# Shaping an antibody against an archaeal DNA polymerase beta subunit

The target is an archaeal DNA polymerase beta subunit, or possibly one domain of it. The site spans helices, strands and loops, and mixes exposed leucines and prolines with polar and charged side chains.

Target sequence: MIELARSWVSSLGFEVSAFLVGSYARGDFNLWSDVDIVLVSDVFSGNPLKRLENLDPPPGFQVIPLTVSEFRRLVEKRNPLAMEALEHGVVLRDDLRIRGGV

The binder is an antibody Fv with a heavy chain (HC) and a light chain (LC).

Starting design: VH: QVQLQESGAGLVKPSETLSLTCGVAGGVISAYDYSWIRQPPGKGLEWIGEIFYLRRTNYNPSLKSRVTISVDTSKSQFSLKLSSVTAADTAVYYCARADGVLTPISGLQYWGQGTLVTVSS VL: DIQMTQSPSILSASVGDRVTITCRASQSDNIFFAWYQQKPGKAPTLVIYDDTKLQSGVPSRFSGTESGTEFTLTISSLQPDDFATYYCQQSSYYTSTFGQGTKLEIK

This is the structural model for those sequences.
């Protein structure tokens, strides 16, 4: 599951940071059944449908496409999803050095 | 242009299940977050719950034991079921949609026109 | 449980007045505020989102401000179309709550 997500994220042709979050990331398969990939990139614009239209994630993955400013706002507010991506989620790719370079 | 329309029975008997459907025209239901809100006549708005495009649900804790929200992507619809209703559940019921990635950031941009459901013998 | 208080419940004002409506939350972490306008017999319409951002198409006389746990809607010069009921909404990742509402009436 993690390696499939990493392979897909590595295939993306734009600058992106990507984090696996949720029960798979924490190893707690009994609480959550969904696997979420948080993508952070300034290539995203507009509504969620527009952001998702050119992404083709493997079956069983749900993608949350955020701009850098949206991610920062969520971190500022201590949103649980963003804090998991920042602190505990599995790093799949980190072009923007959100976790790296510190 | 996205249009939301509530539908379902306008009269429900006490102890039965209130069941409403929100039809979504002009959009792809699986990409957005949807909410149910109600308003008793002459009173304020009460959040019932939401369903994320990832099919996660959050419910108002005071209603959680009685509420189910679900989505049917093949029909472009999402639904509310509220079990064991009483006269206190008489309200105008609205469905609504966030236009952003997460409802907390974007608020609810699109609302249905609302449908009155009366709980009466 | 996030406690929230909207005040005032009723606000009487004249065209041209500057008015403010306030919501207080028991905490500021993981909470985003929105403001809605509702006219009789109609669905609410979004005015302010993400604490302070003006929704597209809303007149610039509307503004939102935030200070700690206090969120304020201001109308700088009240117009006839602005007489309505206003609701704040706090949203977290887990739950949401509407304020009890403020009815803005002609004085």
């Amino acid at each position: 599951m993690i390696e499939l997500a990493r392979s897909w994220v590595s295939s993306l042709g734009f600058e992106v940071s990507a984090f696996l979050v949720g029960s798979y990331a924490r190893g707690d398969f009994n609480l959550w059944s969904d696997v979420d990939i948080v993508l952070v990139s300034d290539v995203f614009s507009g509504n969620p449908l527009k952001r998702l239209e050119n992404l083709d994630p493997p079956p069983g993955f749900q993608v949350i496409p955020l701009t850098v400013s949206e991610f920062r706002r969520l971190v500022e507010k201590r949103n649980p999803l963003a804090m998991e991506a920042l602190e505990h989620g599995v790093v799949l790719r980190d072009d923007l050095r959100i976790r790296g370079g510190v | 242009q996205v249009q939301l329309q509530e539908s379902g029975a306008g009269l429900v008997k006490p102890s039965e299940t209130l069941s409403l459907t929100c039809g979504v025209a002009g959009g792809v239901i699986s990409a957005y977050d949807y909410s149910w809100i109600r308003q008793p006549p002459g009173k304020g708005l009460e959040w019932i719950g939401e369903i994320f495009y990832l099919r996660r649900t959050n419910y108002n804790p005071s209603l959680k034991s009685r509420v189910t929200i679900s989505v049917d992507t093949s029909k472009s619809q999402f639904s509310l079921k509220l079990s064991s209703v009483t006269a206190a559940d008489t309200a105008v019921y609205y469905c609504a949609r966030a236009d952003g990635v997460l409802t907390p950031i974007s608020g609810l941009q699109y609302w249905g026109q609302g449908t009155l459901v009366t709980v009466s013998s | 449980d996030i406690q929230m208080t909207q005040s005032p419940s009723i606000l009487s004002a004249s065209v041209g007045d500057r008015v403010t409506i306030t919501c207080r939350a028991s905490q500021s972490d993981n909470i985003f505020f929105a403001w809605y306008q509702q006219k009789p017999g109609k669905a609410p319409t979004l005015v302010i989102y993400d604490d302070t951002k003006l929704q597209s198409g809303v007149p610039s006389r509307f503004s939102g401000t935030e200070s700690g746990t206090e969120f304020t809607l201001t109308i700088s010069s009240l117009q006839p179309d602005d007489f309505a009921t206003y609701y704040c909404q706090q949203s977290s990742y887990y739950t949401s709550t509407f304020g009890q509402g403020t009815k803005l009436e002609i004085k």

Numbering is sequential along each chain, and residues without HC or LC belong to the target. Each design is compared with its parent, the best design so far. All structures and binding effects here are computed, not measured.

## The outer loops

Design 1. Consider A to S at HC position 31, N to H at LC position 30 and D to Y at LC position 50. In the parent, HC A31 rests on L49, LC N30 touches P80 and shares a backbone hydrogen bond with K77, and LC D50 forms a salt bridge with R73. Does the combination raise, lower or preserve binding?

Result: It lowers predicted binding, and the parent stays. The complex cannot be modelled reliably, so the new contacts are unknown. Removing the charge opposite R73 is a plausible cause, but no change is isolated.

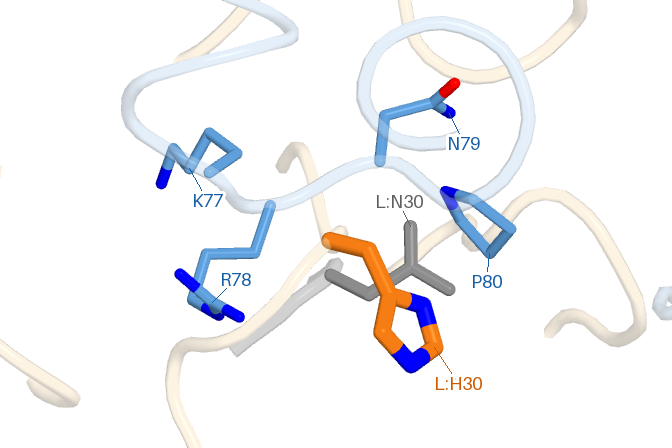
N to H at LC position 30, with the old side chain gray, the new one orange, and target K77, R78, N79 and P80 blue. Here and below, any dashes link polar atoms that lie close in one sampled model; some don't hold up in repeat predictions, and the text doesn't count them.

Design 2. HC Y53 lies against L52. How would you describe the impact of Y to F at HC position 53?

Result: Most likely negligible, by prediction, so the parent is kept. The ring now meets P48, I64 and P65. Without its hydroxyl, it seems to trade one nonpolar resting place for an equivalent one.

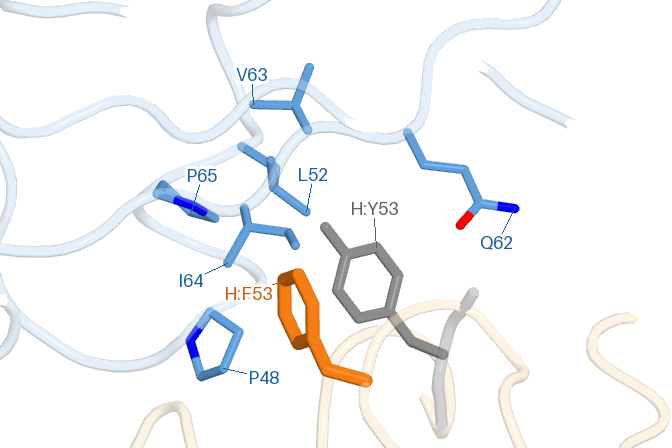
Y to F at HC position 53, with target P48, L52, I64 and P65.

Design 3. HC A31 sits against L49. In your opinion, does A to G at HC position 31 push affinity up or down?

Result: In neither direction, the prediction suggests, and alanine stays. Glycine only grazes P48 and L52, so the alanine methyl probably contributes little.

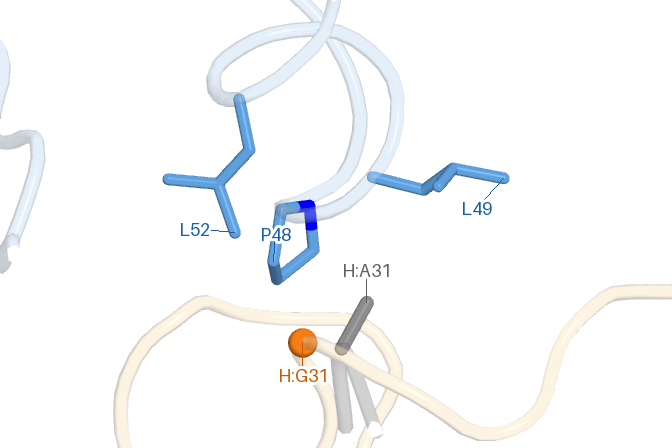
A to G at HC position 31, with target P48, L49 and L52.

## The third heavy-chain loop

Design 4. HC I105 contacts L74. Might a design with I to L at HC position 105 be expected to bind more poorly?

Result: No; it is predicted to bind far better and becomes the parent. Leucine reaches E70 as well as L74, a helical turn away. Elsewhere, LC D29 gains a salt bridge with R78, and HC Y53 leaves L52. Leucine is the same size as isoleucine but branches farther from the backbone, which probably fits this helix better.

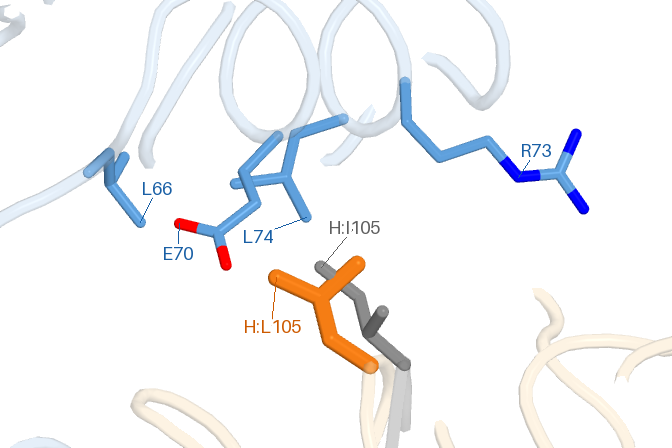
I to L at HC position 105, with target L66, E70, R73 and L74.

Design 5. Consider V to L at HC position 101, where valine lies against R51 and L66. Does it raise, lower or preserve binding?

Result: It lowers computed binding, so valine stays. Leucine contacts P48, I64 and P65 instead, while HC Y53 regains L52 and hydrogen-bonds to the V63 backbone. These gains apparently do not compensate, perhaps because the longer side chain cannot settle where valine does.

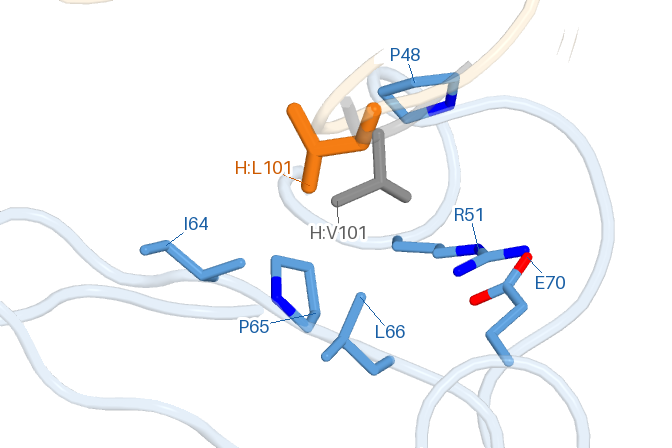
V to L at HC position 101, with target P48, R51, I64, P65 and L66.

## Around target P80

Design 6. LC Y93 touches L81. What impact would you expect from Y to W at LC position 93?

Result: A negligible one is predicted, and tyrosine is retained. Tryptophan covers P80 and L81, but LC D29 loses its contact and salt bridge with R78. The gain and loss may cancel.

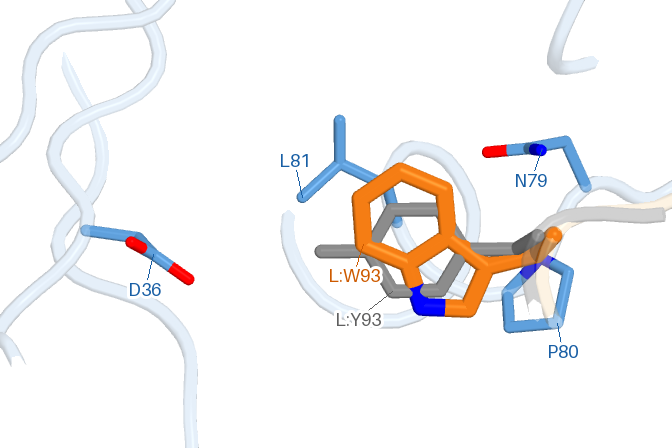
Y to W at LC position 93, with target D36, N79, P80 and L81.

Design 7. LC N30 bonds backbone to backbone with K77, hydrogen-bonds to N79 and touches P80. Does N to D at LC position 30 push affinity up or down?

Result: Predicted affinity goes up, and this design becomes the parent. Aspartate keeps those contacts and also nestles against N79. It has nearly the shape of asparagine, and its negative charge probably suits the neighbourhood of K77 and R78, although no new salt bridge appears.

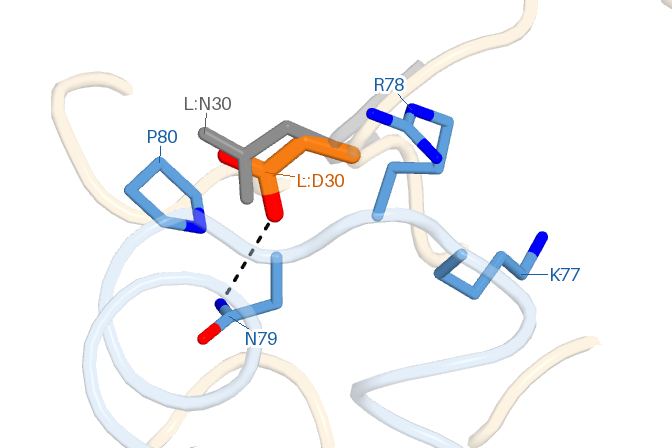
N to D at LC position 30, with target K77, R78, N79 and P80.

Design 8. Take L to T at HC position 105, D to N at LC position 30 and Y to W at LC position 93. In the parent, HC L105 contacts E70 and L74, LC D30 engages K77, N79 and P80, and LC Y93 covers P80 and L81. Might this design bind more poorly?

Result: Yes, far poorer binding is expected, and the parent stands. Threonine only brushes L74, asparagine keeps the hydrogen bonds but fits less closely against N79, and tryptophan touches just L81. HC A31 and HC Y32 lose contacts around P48, while HC Y53 gains P48 and HC L54 gains Q62.

The change at LC position 30 undoes an earlier gain, whereas tryptophan alone is neutral in design 6. Threonine, small, polar and branched like isoleucine, probably accounts for much of the rest, though it is not tested alone.

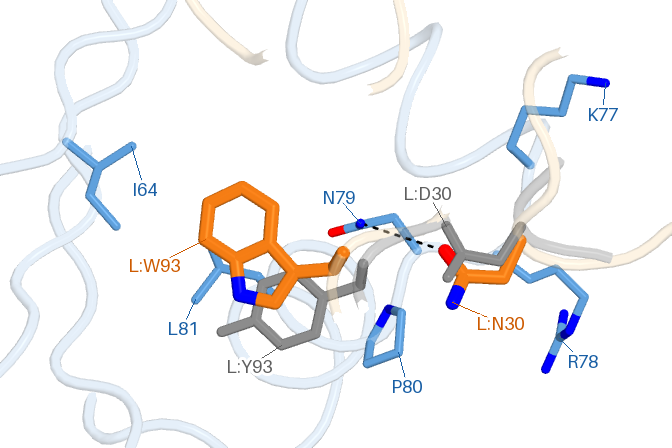
D to N at LC position 30 and Y to W at LC position 93, with target K77, N79, P80 and L81.

## The L49 patch and the basic side chains

Design 9. Consider Y to F at HC position 32, F to N at HC position 52 and S to L at LC position 91. HC Y32 hydrogen-bonds to N47 and lies across N47, P48 and L49. HC F52 only skims Q62, and LC S91 has no lasting target contact. Is binding raised, lowered or preserved?

Result: It is predicted to rise, and all three changes pass into the new parent. HC F32 covers the same residues without the hydrogen bond, while neither HC N52 nor LC L91 holds on to the target. HC L54 picks up Q62 and I64, and HC V101 picks up P48, as HC A31 leaves P48 and HC Y53 leaves Q62. The loops may be settling differently, but no single change can be credited.

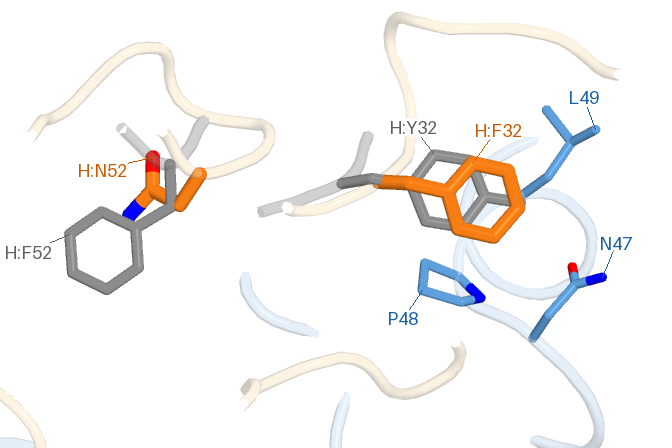
Y to F at HC position 32 and F to N at HC position 52, with target N47, P48 and L49.

Design 10. LC D51 forms salt bridges with R73 and K77. How would you describe the impact of D to W at LC position 51?

Result: Strongly negative, according to the prediction, so aspartate stays. No dependable bound arrangement emerges. Tryptophan cannot supply the charge that pairs with these basic residues, and its bulk may also crowd them.

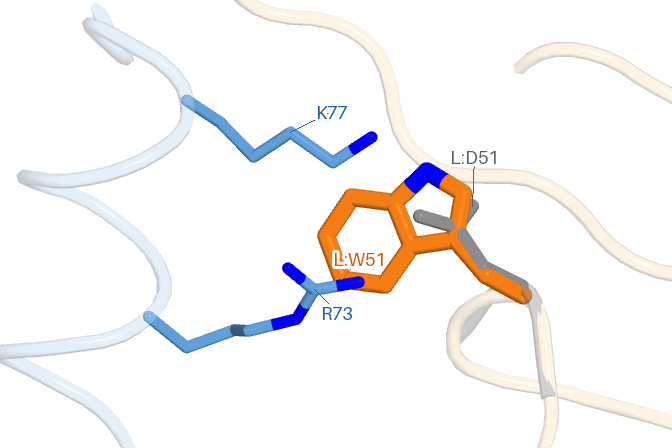
D to W at LC position 51, laid onto the parent's pose, with target R73 and K77.

Design 11. LC D29 lies against R78 and forms a salt bridge with it. Would you say D to Y at LC position 29 moves affinity up or down?

Result: Neither, it seems; computed affinity is similar and the parent is kept. Tyrosine makes only glancing contact with K77 and R78. The lost salt bridge may be worth little because R78 sits in a loop, where it could be mobile and well solvated.

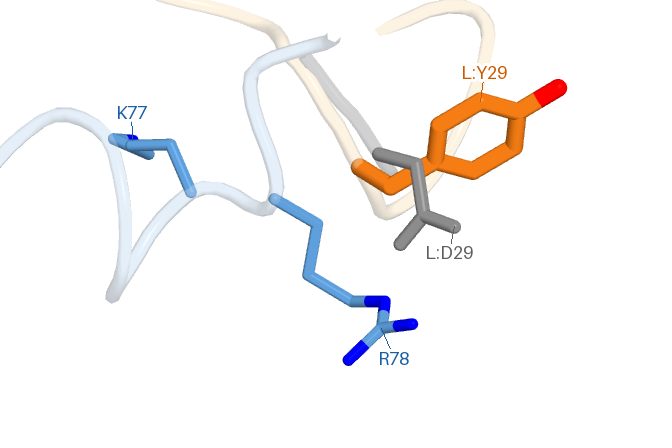
D to Y at LC position 29, with target K77 and R78.

Design 12. HC V28 touches L49. Might V to S at HC position 28 be expected to weaken binding?

Result: No; predicted binding is similar, and valine remains. Serine still reaches L49, and HC A31 gains contact with P48. This position does not appear to need a hydrophobic side chain.

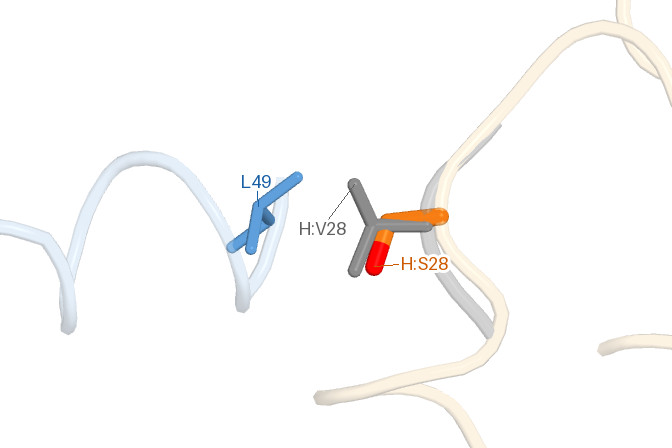
V to S at HC position 28, with target L49.

## The strands and the neighbouring helices

Design 13. Consider L to G at HC position 54, Y to W at LC position 93 and Y to D at LC position 94. HC L54 contacts Q62 and I64, LC Y93 covers P80 and L81, and LC Y94 touches P80. Do these changes raise, lower or preserve binding?

Result: They preserve modelled binding, and none is carried forward. Glycine scarcely reaches Q62, tryptophan keeps P80 and L81, and aspartate makes no consistent contact. HC V101 also loses P48. The lost contacts seem dispensable, although the changes could be offsetting one another.

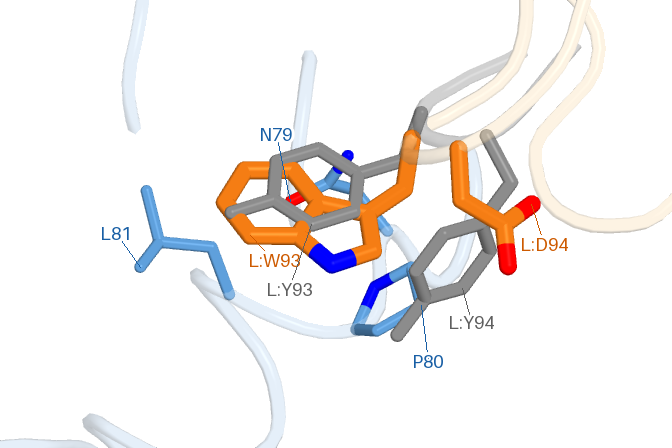
Y to W at LC position 93 and Y to D at LC position 94, with target N79, P80 and L81.

Design 14. Take G to T at HC position 100, I to V at LC position 31 and D to P at LC position 50. HC G100 grazes P48, the LC I31 backbone hydrogen-bonds to K77, and LC D50 lies against R73 in a salt bridge. How would you describe their joint impact?

Result: The predicted impact is strongly negative, and the parent stays. Valine keeps the backbone bond, but threonine and proline make no stable target contact. HC L105 comes away from E70 and L74. New contacts pair HC L102 with E70, LC F32 with R73 and, through a salt bridge, LC E66 with K77.

Losing the R73 salt bridge and the leucine's fit probably outweighs these gains. Adding proline or replacing glycine could each distort a loop, so the cause cannot be assigned to one change.

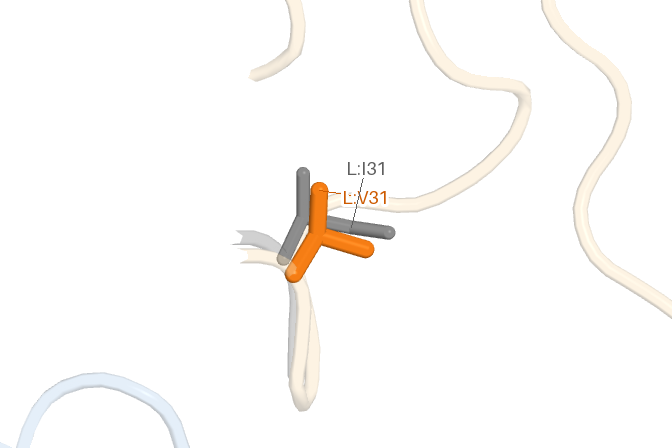
I to V at LC position 31, with no target residue close enough to be drawn.

Design 15. HC R56 forms salt bridges with D34 and D36. Does R to N at HC position 56 push affinity up or down?

Result: Predicted affinity seems to move in neither direction, and arginine is kept. Asparagine has no persistent contact with the target, so contacts alone do not explain the outcome. Exposed charge pairs may gain little over the same charges surrounded by water.

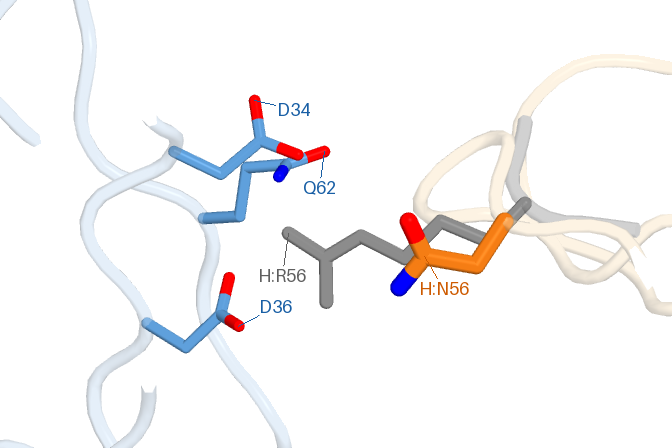
R to N at HC position 56, with target D34, D36 and Q62.

## The whole interface

The best overall is design 9, predicted to bind far better than the start. It carries Y to F at HC position 32, F to N at HC position 52, I to L at HC position 105, N to D at LC position 30 and S to L at LC position 91.

Final design: VH: QVQLQESGAGLVKPSETLSLTCGVAGGVISAFDYSWIRQPPGKGLEWIGEINYLRRTNYNPSLKSRVTISVDTSKSQFSLKLSSVTAADTAVYYCARADGVLTPLSGLQYWGQGTLVTVSS VL: DIQMTQSPSILSASVGDRVTITCRASQSDDIFFAWYQQKPGKAPTLVIYDDTKLQSGVPSRFSGTESGTEFTLTISSLQPDDFATYYCQQLSYYTSTFGQGTKLEIK

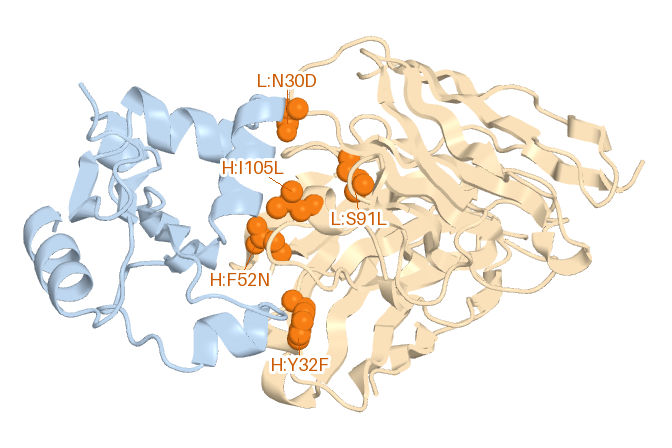
The final complex, with the target pale blue, the binder pale orange and side chains that differ from the start as orange spheres.

The predictions favor closely fitted aliphatic side chains in the third heavy-chain loop: leucine at HC position 105 against E70, R73 and L74, and valine at HC position 101 against R51 and L66. They also favor acidic light-chain residues facing the basic stretch from R73 to R78. The evidence is direct for LC D30 and LC D51, while that for LC D50 comes only from combined changes.

An aromatic ring at HC position 32 covers N47 to L49 with no apparent need for a hydroxyl, and either tyrosine or tryptophan serves at LC position 93. HC positions 28, 31, 53 and 56 and LC position 29 tolerate the single changes tried, even where a salt bridge is lost.

The predictions argue against isoleucine and probably threonine at HC position 105, against leucine at HC position 101, and against trading the aspartates opposite R73 and K77 for bulky or rigid uncharged residues.